Fitting a nanobody to a DUF2917 domain

The surface this nanobody covers, on a DUF2917 domain-containing protein from Betaproteobacteria, is a patch of beta strands bordered by loops. It mixes hydrophobic side chains, including a tryptophan, with small hydroxyl groups and charges of both signs.

Target: MEDRNMVPILQAVNAVPLHISLRRRETLLVRGSGRVCCEAGEVWLTESGSSGDNILVAGDGWSLRPGIEVVLSTLAGARLSICSRPEAAV

Starting nanobody: EVQLVESGGGLVQPGGSLRLSCTASGMIDDIFHMGWYRQAPGNQRELAATIFDGGATYYADSVKGRFTISRDKNTVYLQMNSLKPEDTAVYYCHLKAVLSSYRLGSYWGQGTQVTVSS

Modelled complex:
């Protein structure tokens, strides 16, 4: 089965956080509005509207904007939570 | 110092084809993935196509079936067929490179203009 030629694409549409484990050298593409939070490990984030590097470690988050795709990459593995609802104000 | 050199842009008629290339050079331990972003005037930069570690590919919906990304070592190619005026943009090569066993780096080319016009 040759479905490994596709990178997983996730649409952030759920209000309940979706927990995802990325293995070594895995990539995840995310769209939608909401938030990505790094729970463990390190994730390198590329956002289509930005040329800078963004690194998330445990406790870090990133706000997803509509129409902006985000590519998440990890060297050693990471655990993420992704949801469509922005984190509530403290 | 990592450098990206892009080529292959230009002016082409609707329905035509172009092949972009981008070669990475410098002190690179390994290439994590390479791809192409594009930016039309007045728009934000968007991801057009990427070839990832292991050979998996991604294409934006707007280019699927018309664009093909491929990679040979440090060079990534974008074959653009059935070009439309909407494909007019500056195309930027993007490299995510392995800098150490636990660190990636992101690098961008200077951009190459593609213009699709009669």
């Amino acid at each position: 089965m040759e479905d490994r030629n596709m990178v997983p694409i996730l649409q952030a549409v759920n209000a309940v956080p979706l927990h995802i484990s990325l293995r070594r050298r895995e990539t995840l593409l995310v769209r939608g509005s909401g938030r990505v939070c790094c729970e463990a490990g390190e994730v390198w984030l590329t956002e289509s509207g930005s040329s800078g590097d963004n690194i998330l470690v445990a406790g870090d988050g990133w706000s997803l904007r509509p129409g902006i795709e985000v590519v998440l990459s990890t060297l050693a593995g990471a655990r993420l939570s992704i949801c469509s609802r922005p984190e509530a104000a403290v | 110092e990592v450098q990206l050199v892009e080529s292959g842009g230009g002016l082409v008629q609707p329905g035509g084809s172009l092949r972009l290339s981008c070669t990475a050079s410098g002190m690179i331990d390994d290439i994590f993935h390479m791809g192409w972003y594009r930016q039309a005037p007045g728009n934000q930069r968007e991801l057009a196509a990427t070839i990832f570690d292991g050979g998996a590919t991604y294409y934006a919906d707007s280019v699927k079936g018309r664009f093909t990304i491929s990679r040979d070592k440090n060079t990534v190619y974008l074959q653009m067929n059935s070009l439309k005026p909407e494909d007019t943009a500056v195309y930027y090569c993007h490299l995510k490179a392995v800098l150490s066993s636990y660190r990636l780096g992101s690098y961008w080319g200077q951009g190459t203009q593609v213009t699709v016009s009669s």

All structures and outcomes here are a model's predictions, unverified by experiment. Numbering is sequential along each chain, and residues belong to the binder unless called the target's.

At the start, D30 and D53 form salt bridges with target R25, and F32 rests against it. In CDR2, F52 lies on target V7 and T27, while Y58 hydrogen-bonds to target R31 and E69. In CDR3, R103 and L104 cover target W44. Each mutant is compared with the current lead, initially this design, and its swaps are kept only if it takes over.

Under F32L+H33N+S106T, predicted affinity moves sharply downward. F32 in CDR1 normally lies across target R25, S73 and L75, and S106 hydrogen-bonds to target D53. The mutant cannot be placed reliably, so the damaging swap is unknown.

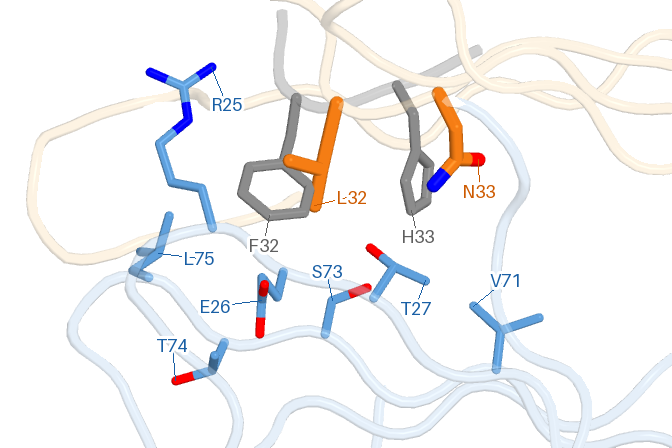
F32L and H33N near target R25, T27 and S73, with old side chains gray, new ones orange and target residues blue. The close-ups each come from a single predicted structure, whose polar contacts are dashed; the text follows the consensus of the predictions, so the two can differ.

If H33Y+S106R is made, the nanobody is expected to bind far worse. H33 only grazes target T27, V71 and S73, and both replacements add bulk. Crowding is possible, but no dependable pose emerges to show it.

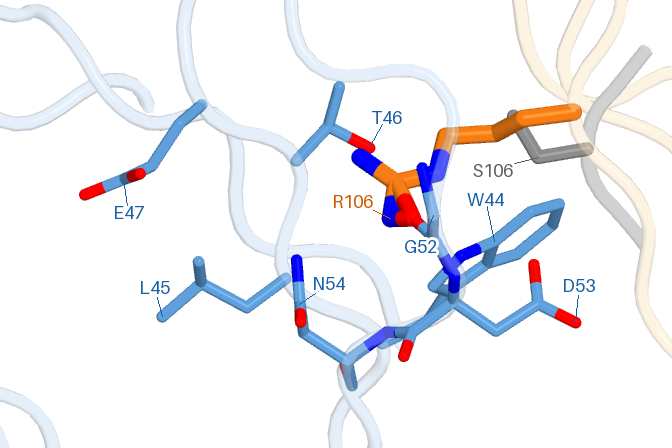
S106R near target W44, T46 and D53.

Modelling V98Y+S100L suggests poorer binding. Both original CDR3 residues lightly touch target L75. Larger side chains could in principle bury more of it, but the mutant's placement is uncertain and the loss goes unexplained.

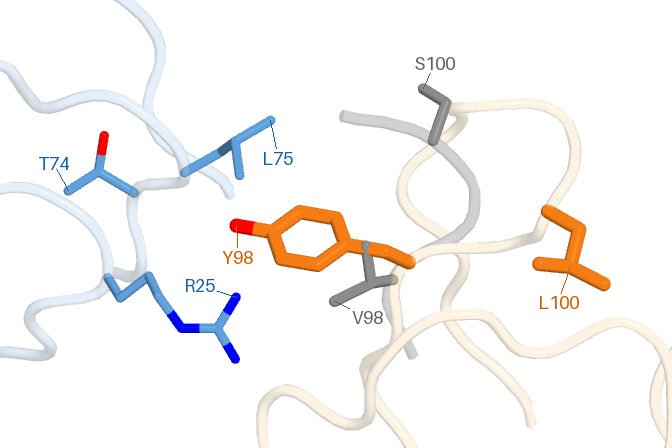
V98Y and S100L near target R25, T74 and L75.

Computed binding strength for F32W+R103K+L104S seems lower than for the current lead. No trustworthy pose results. Serine probably cannot replace leucine's packing against target W44 and L75, though the other swaps also alter packing residues.

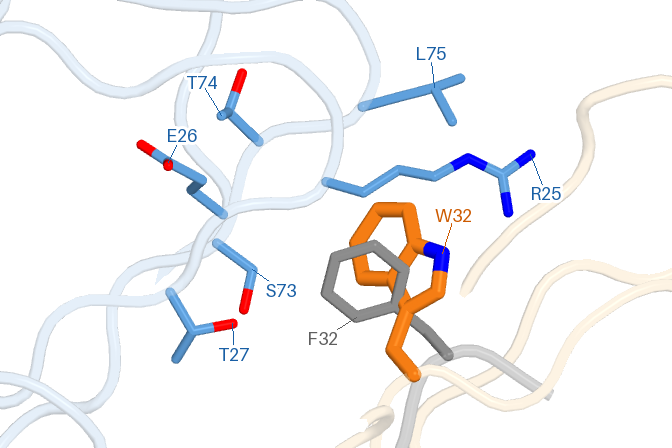
F32W near target R25, S73 and L75.

Under D30E+Y102F+R103Y, predicted affinity moves upward, and this mutant becomes the current lead. E30 preserves the salt bridge to target R25, and F102 stays peripheral. Y103 lies against target W44 and also reaches target I55, a hydrophobic pair that may suit a ring, although no swap is isolated.

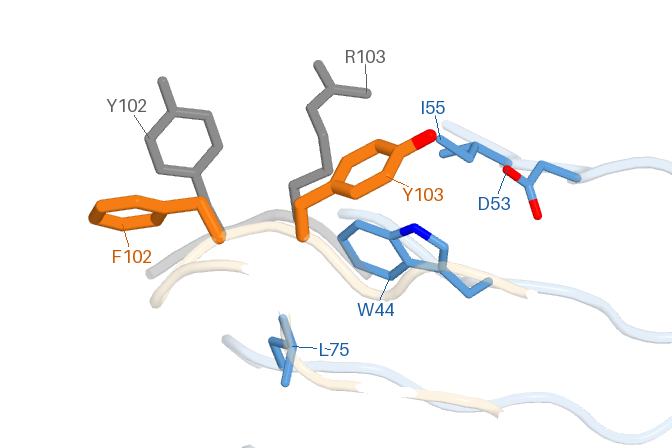
R103Y and Y102F near target W44, I55 and L75.

With H33F+F52L, the nanobody is expected to bind worse. In the current lead, H33 hydrogen-bonds to target T27; phenylalanine cannot, and leans on target V71 instead. L52 still meets target V7 and T27. The missing polar group or the smaller side chain at 52 could be responsible.

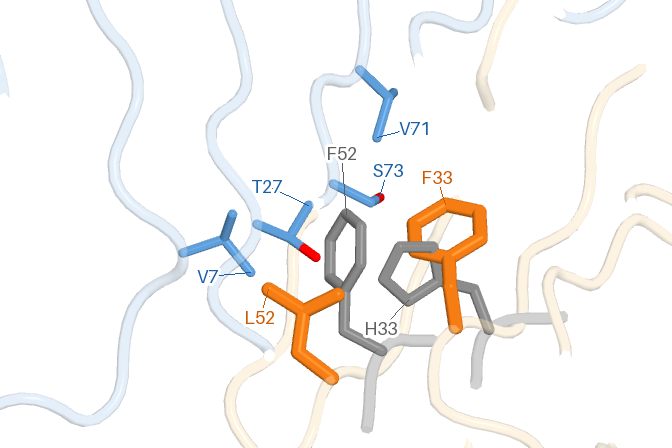
F52L and H33F near target V7, T27 and V71.

Modelling E30F+F52Y points to poorer binding, with no reliable pose. F30 lacks the charge that pairs with target R25, a plausible cost, and Y52 adds a hydroxyl to a ring that had been resting on target V7 and T27.

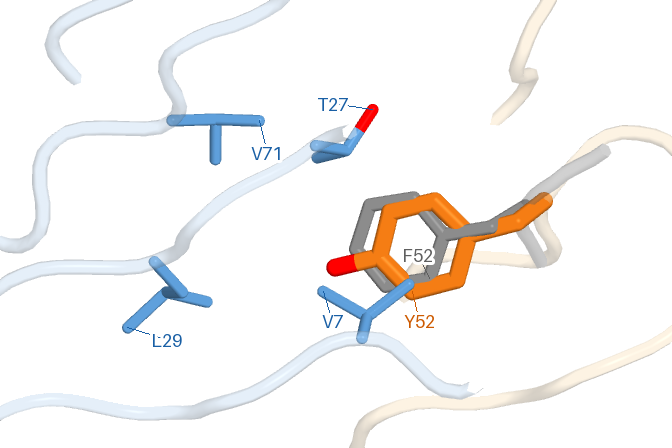
F52Y laid onto the earlier design's pose, near target V7, T27 and L29.

Predicted binding for F32Y+H33Y+S106D seems weaker than for the current lead. Y32 hydrogen-bonds to the backbone of target T74, and Y33 and D106 to target T46. However, D106 sits close to target D53, and repulsion between these acids, along with packing lost elsewhere, may outweigh the new bonds.

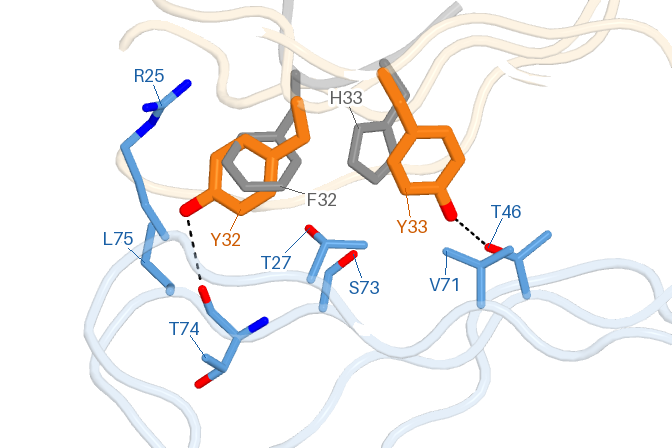
F32Y and H33Y near target R25, T46 and T74.

Under K96M+F102E, computed affinity rises, and both swaps carry forward. K96's hydrogen bond to target T46 gives way to a light methionine contact with target W44 and T46, while H33 gains a bond to target S73. E102 stays peripheral. Avoiding a partly buried lysine charge may help, but the contacts offer no clear explanation.

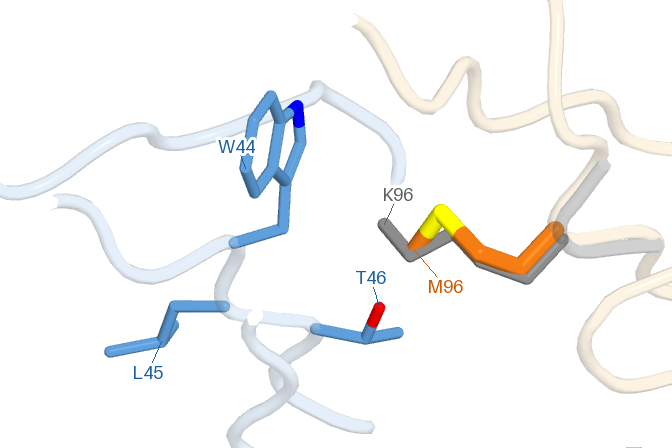
K96M near target W44, L45 and T46.

If F32L+S106R is made, the nanobody is expected to bind better, making this the current lead. Where serine hydrogen-bonded to target D53, arginine forms a salt bridge, lies against target W44 and bonds to the backbone of target L45. L32 keeps contact with target R25, whose salt bridge to binder D53 is replaced by one to binder D29. A long cation seems well suited between an acid and an aromatic ring. Yet each swap appeared earlier in a much poorer mutant, so context evidently matters.

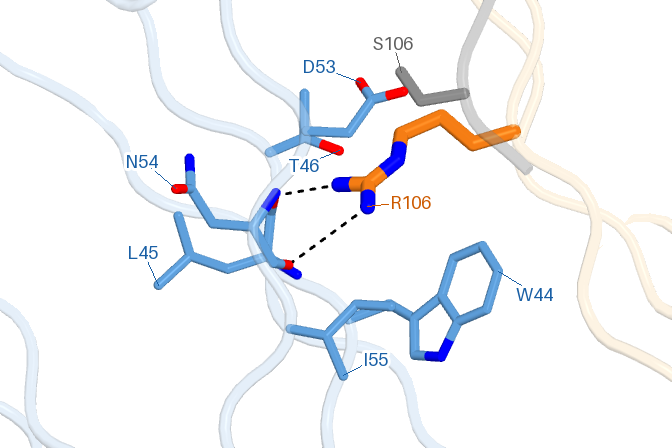
S106R near target W44, L45 and D53.

Modelling D29Q+E30Q+A56S+Y58L suggests poorer binding. The glutamines reduce the salt bridges with target R25 to neutral hydrogen bonds. L58 still touches target L29 and E69 but loses tyrosine's bonds to target R31 and E69. Either loss could outweigh the new bond from S56 to the backbone of target V7.

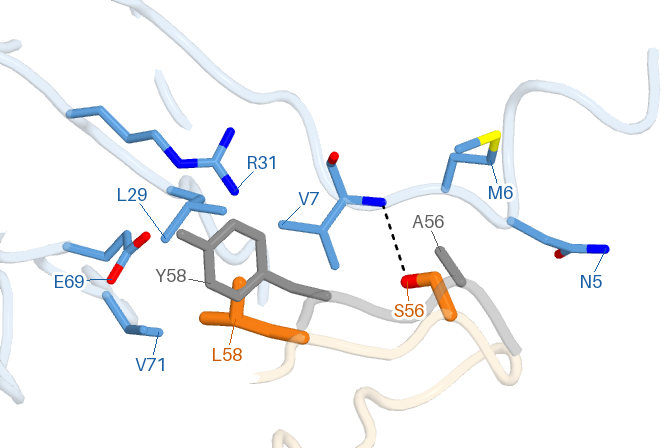
Y58L and A56S near target V7, R31 and E69.

Computed binding strength for Y58F+V98D+E102W seems far lower than for the current lead. F58 keeps the ring's packing but has no hydroxyl for target R31 and E69. D98 gains a salt bridge to target R25, yet puts a charge where valine met the hydrophobic target L75. Both are suspects, while W102 hardly reaches the target.

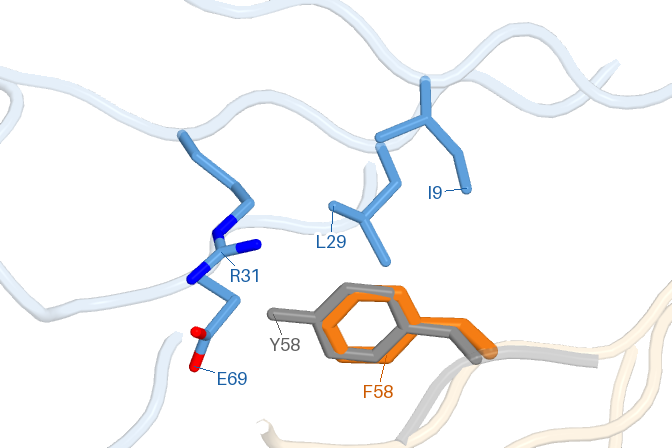
Y58F near target L29, R31 and E69.

Under H33Y+G54Y+A56S+Y103R, predicted affinity moves upward, and all four swaps join the current lead. Y33 trades histidine's bond to target S73 for one to target T46, and rests on target T27 and V71. Y54 adds packing against target N5, while S56 and R103 make only glancing contact. The tyrosines are the likeliest contributors, though Y33 also appeared in poorer mutants.

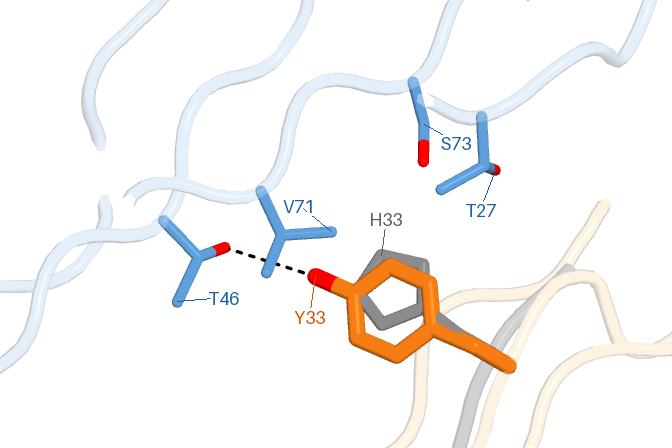
H33Y near target T27, T46 and V71.

With L32F+Y58H, the nanobody is expected to bind far worse, and no pose can be trusted. Earlier leads accommodated F32 beside target R25, so suspicion falls on H58. It may be too short to cover target I9 and L29 while reaching target R31 and E69 as tyrosine does.

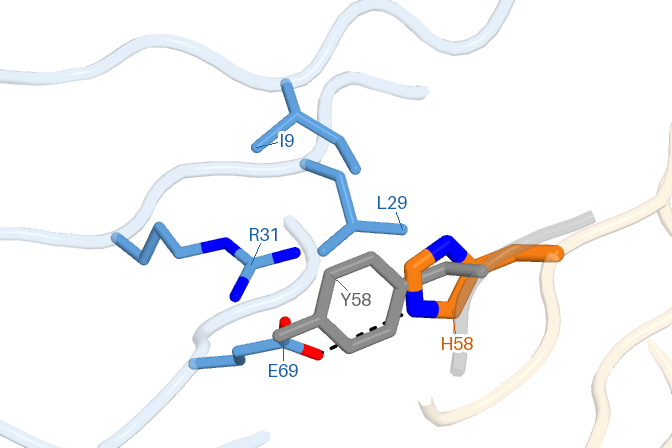
Y58H near target I9, L29, R31 and E69.

Modelling F52I+R106L indicates poorer binding. Leucine merely brushes target T46 and D53, giving up arginine's salt bridge, hydrogen bonds and contact with target W44. I52 keeps target T27 but exchanges target V7 and L29 for P8. The lost polar network looks the larger cost.

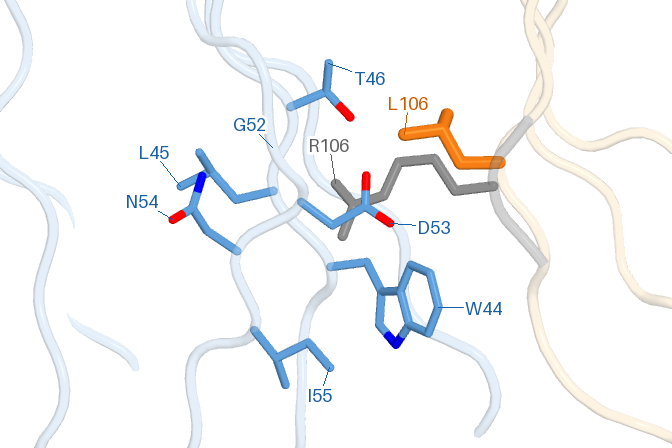
R106L near target W44, T46 and D53.

Predicted binding for T57M+E102W+R106W seems weaker than for the current lead. W106 spreads over target W44, D53, N54 and I55 and still bonds to target T46, but the salt bridge and backbone bonds disappear. M57 and W102 make little contact, which suggests that broad packing at 106 cannot replace arginine's polar interactions.

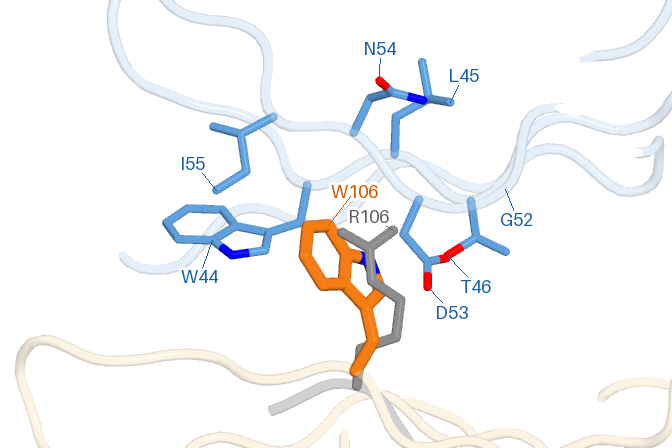
R106W near target W44, D53, N54 and I55.

Under Y33D+Y54F+Y58F, computed affinity falls steeply. D33 loses tyrosine's packing and its bond to target T46, and F58 again loses the bonds to target R31 and E69. F54 still rests on target N5, so positions 33 and 58 are the more probable causes.

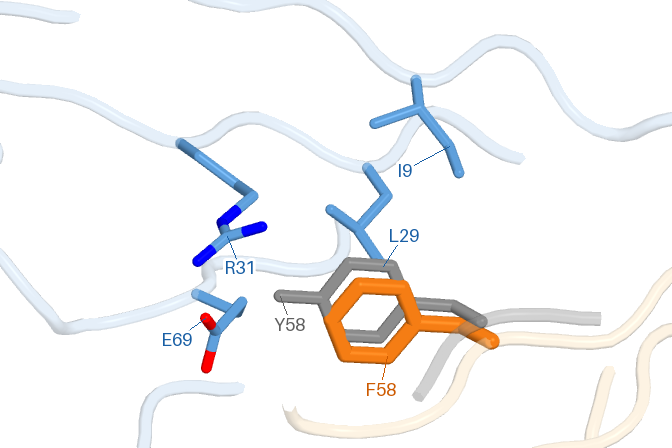
Y58F near target I9, L29, R31 and E69.

The best design overall carries D30E+F32L+H33Y+G54Y+A56S+K96M+Y102E+S106R, with position 103 back at arginine. It is predicted to bind far better than the start, through a confidently modelled interface.

Final nanobody: EVQLVESGGGLVQPGGSLRLSCTASGMIDEILYMGWYRQAPGNQRELAATIFDYGSTYYADSVKGRFTISRDKNTVYLQMNSLKPEDTAVYYCHLMAVLSSERLGRYWGQGTQVTVSS

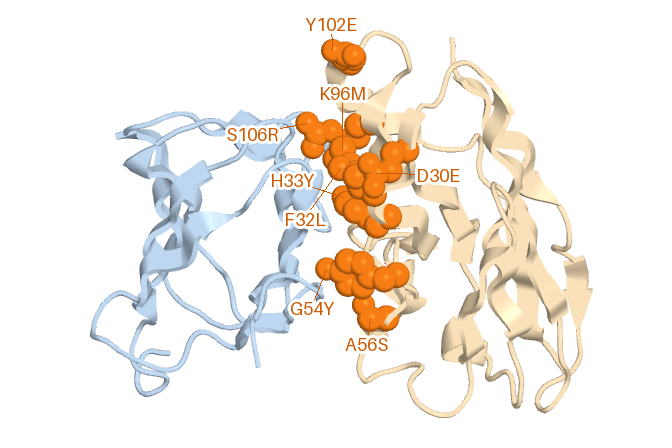
The whole final complex, with the target pale blue, the binder pale orange and side chains that differ from the start as orange spheres.

The predictions favor side chains that pack and make polar bonds at once, although every preference is inferred from combined swaps. Tyrosine at 58 covers target I9 and L29 while bonding to target R31 and E69, and every mutant replacing it fares worse. Given suitable neighbors, arginine at 106 links target W44, T46 and D53, and tyrosine at 33 spans target T27, V71 and T46. Acids at 29 and 30 complement target R25. Phenylalanine at 52 covers target V7, T27 and L29, and hydrophobic residues at 96, 98 and 104 cover the patch around target W44 and L75.

The predictions discourage an acid at 33, 98 or 106, loss of the hydroxyl at 58, and removal of the negative charges at 29 and 30. Added hydrophobic bulk at peripheral positions such as 100 and 102 shows no sign of helping.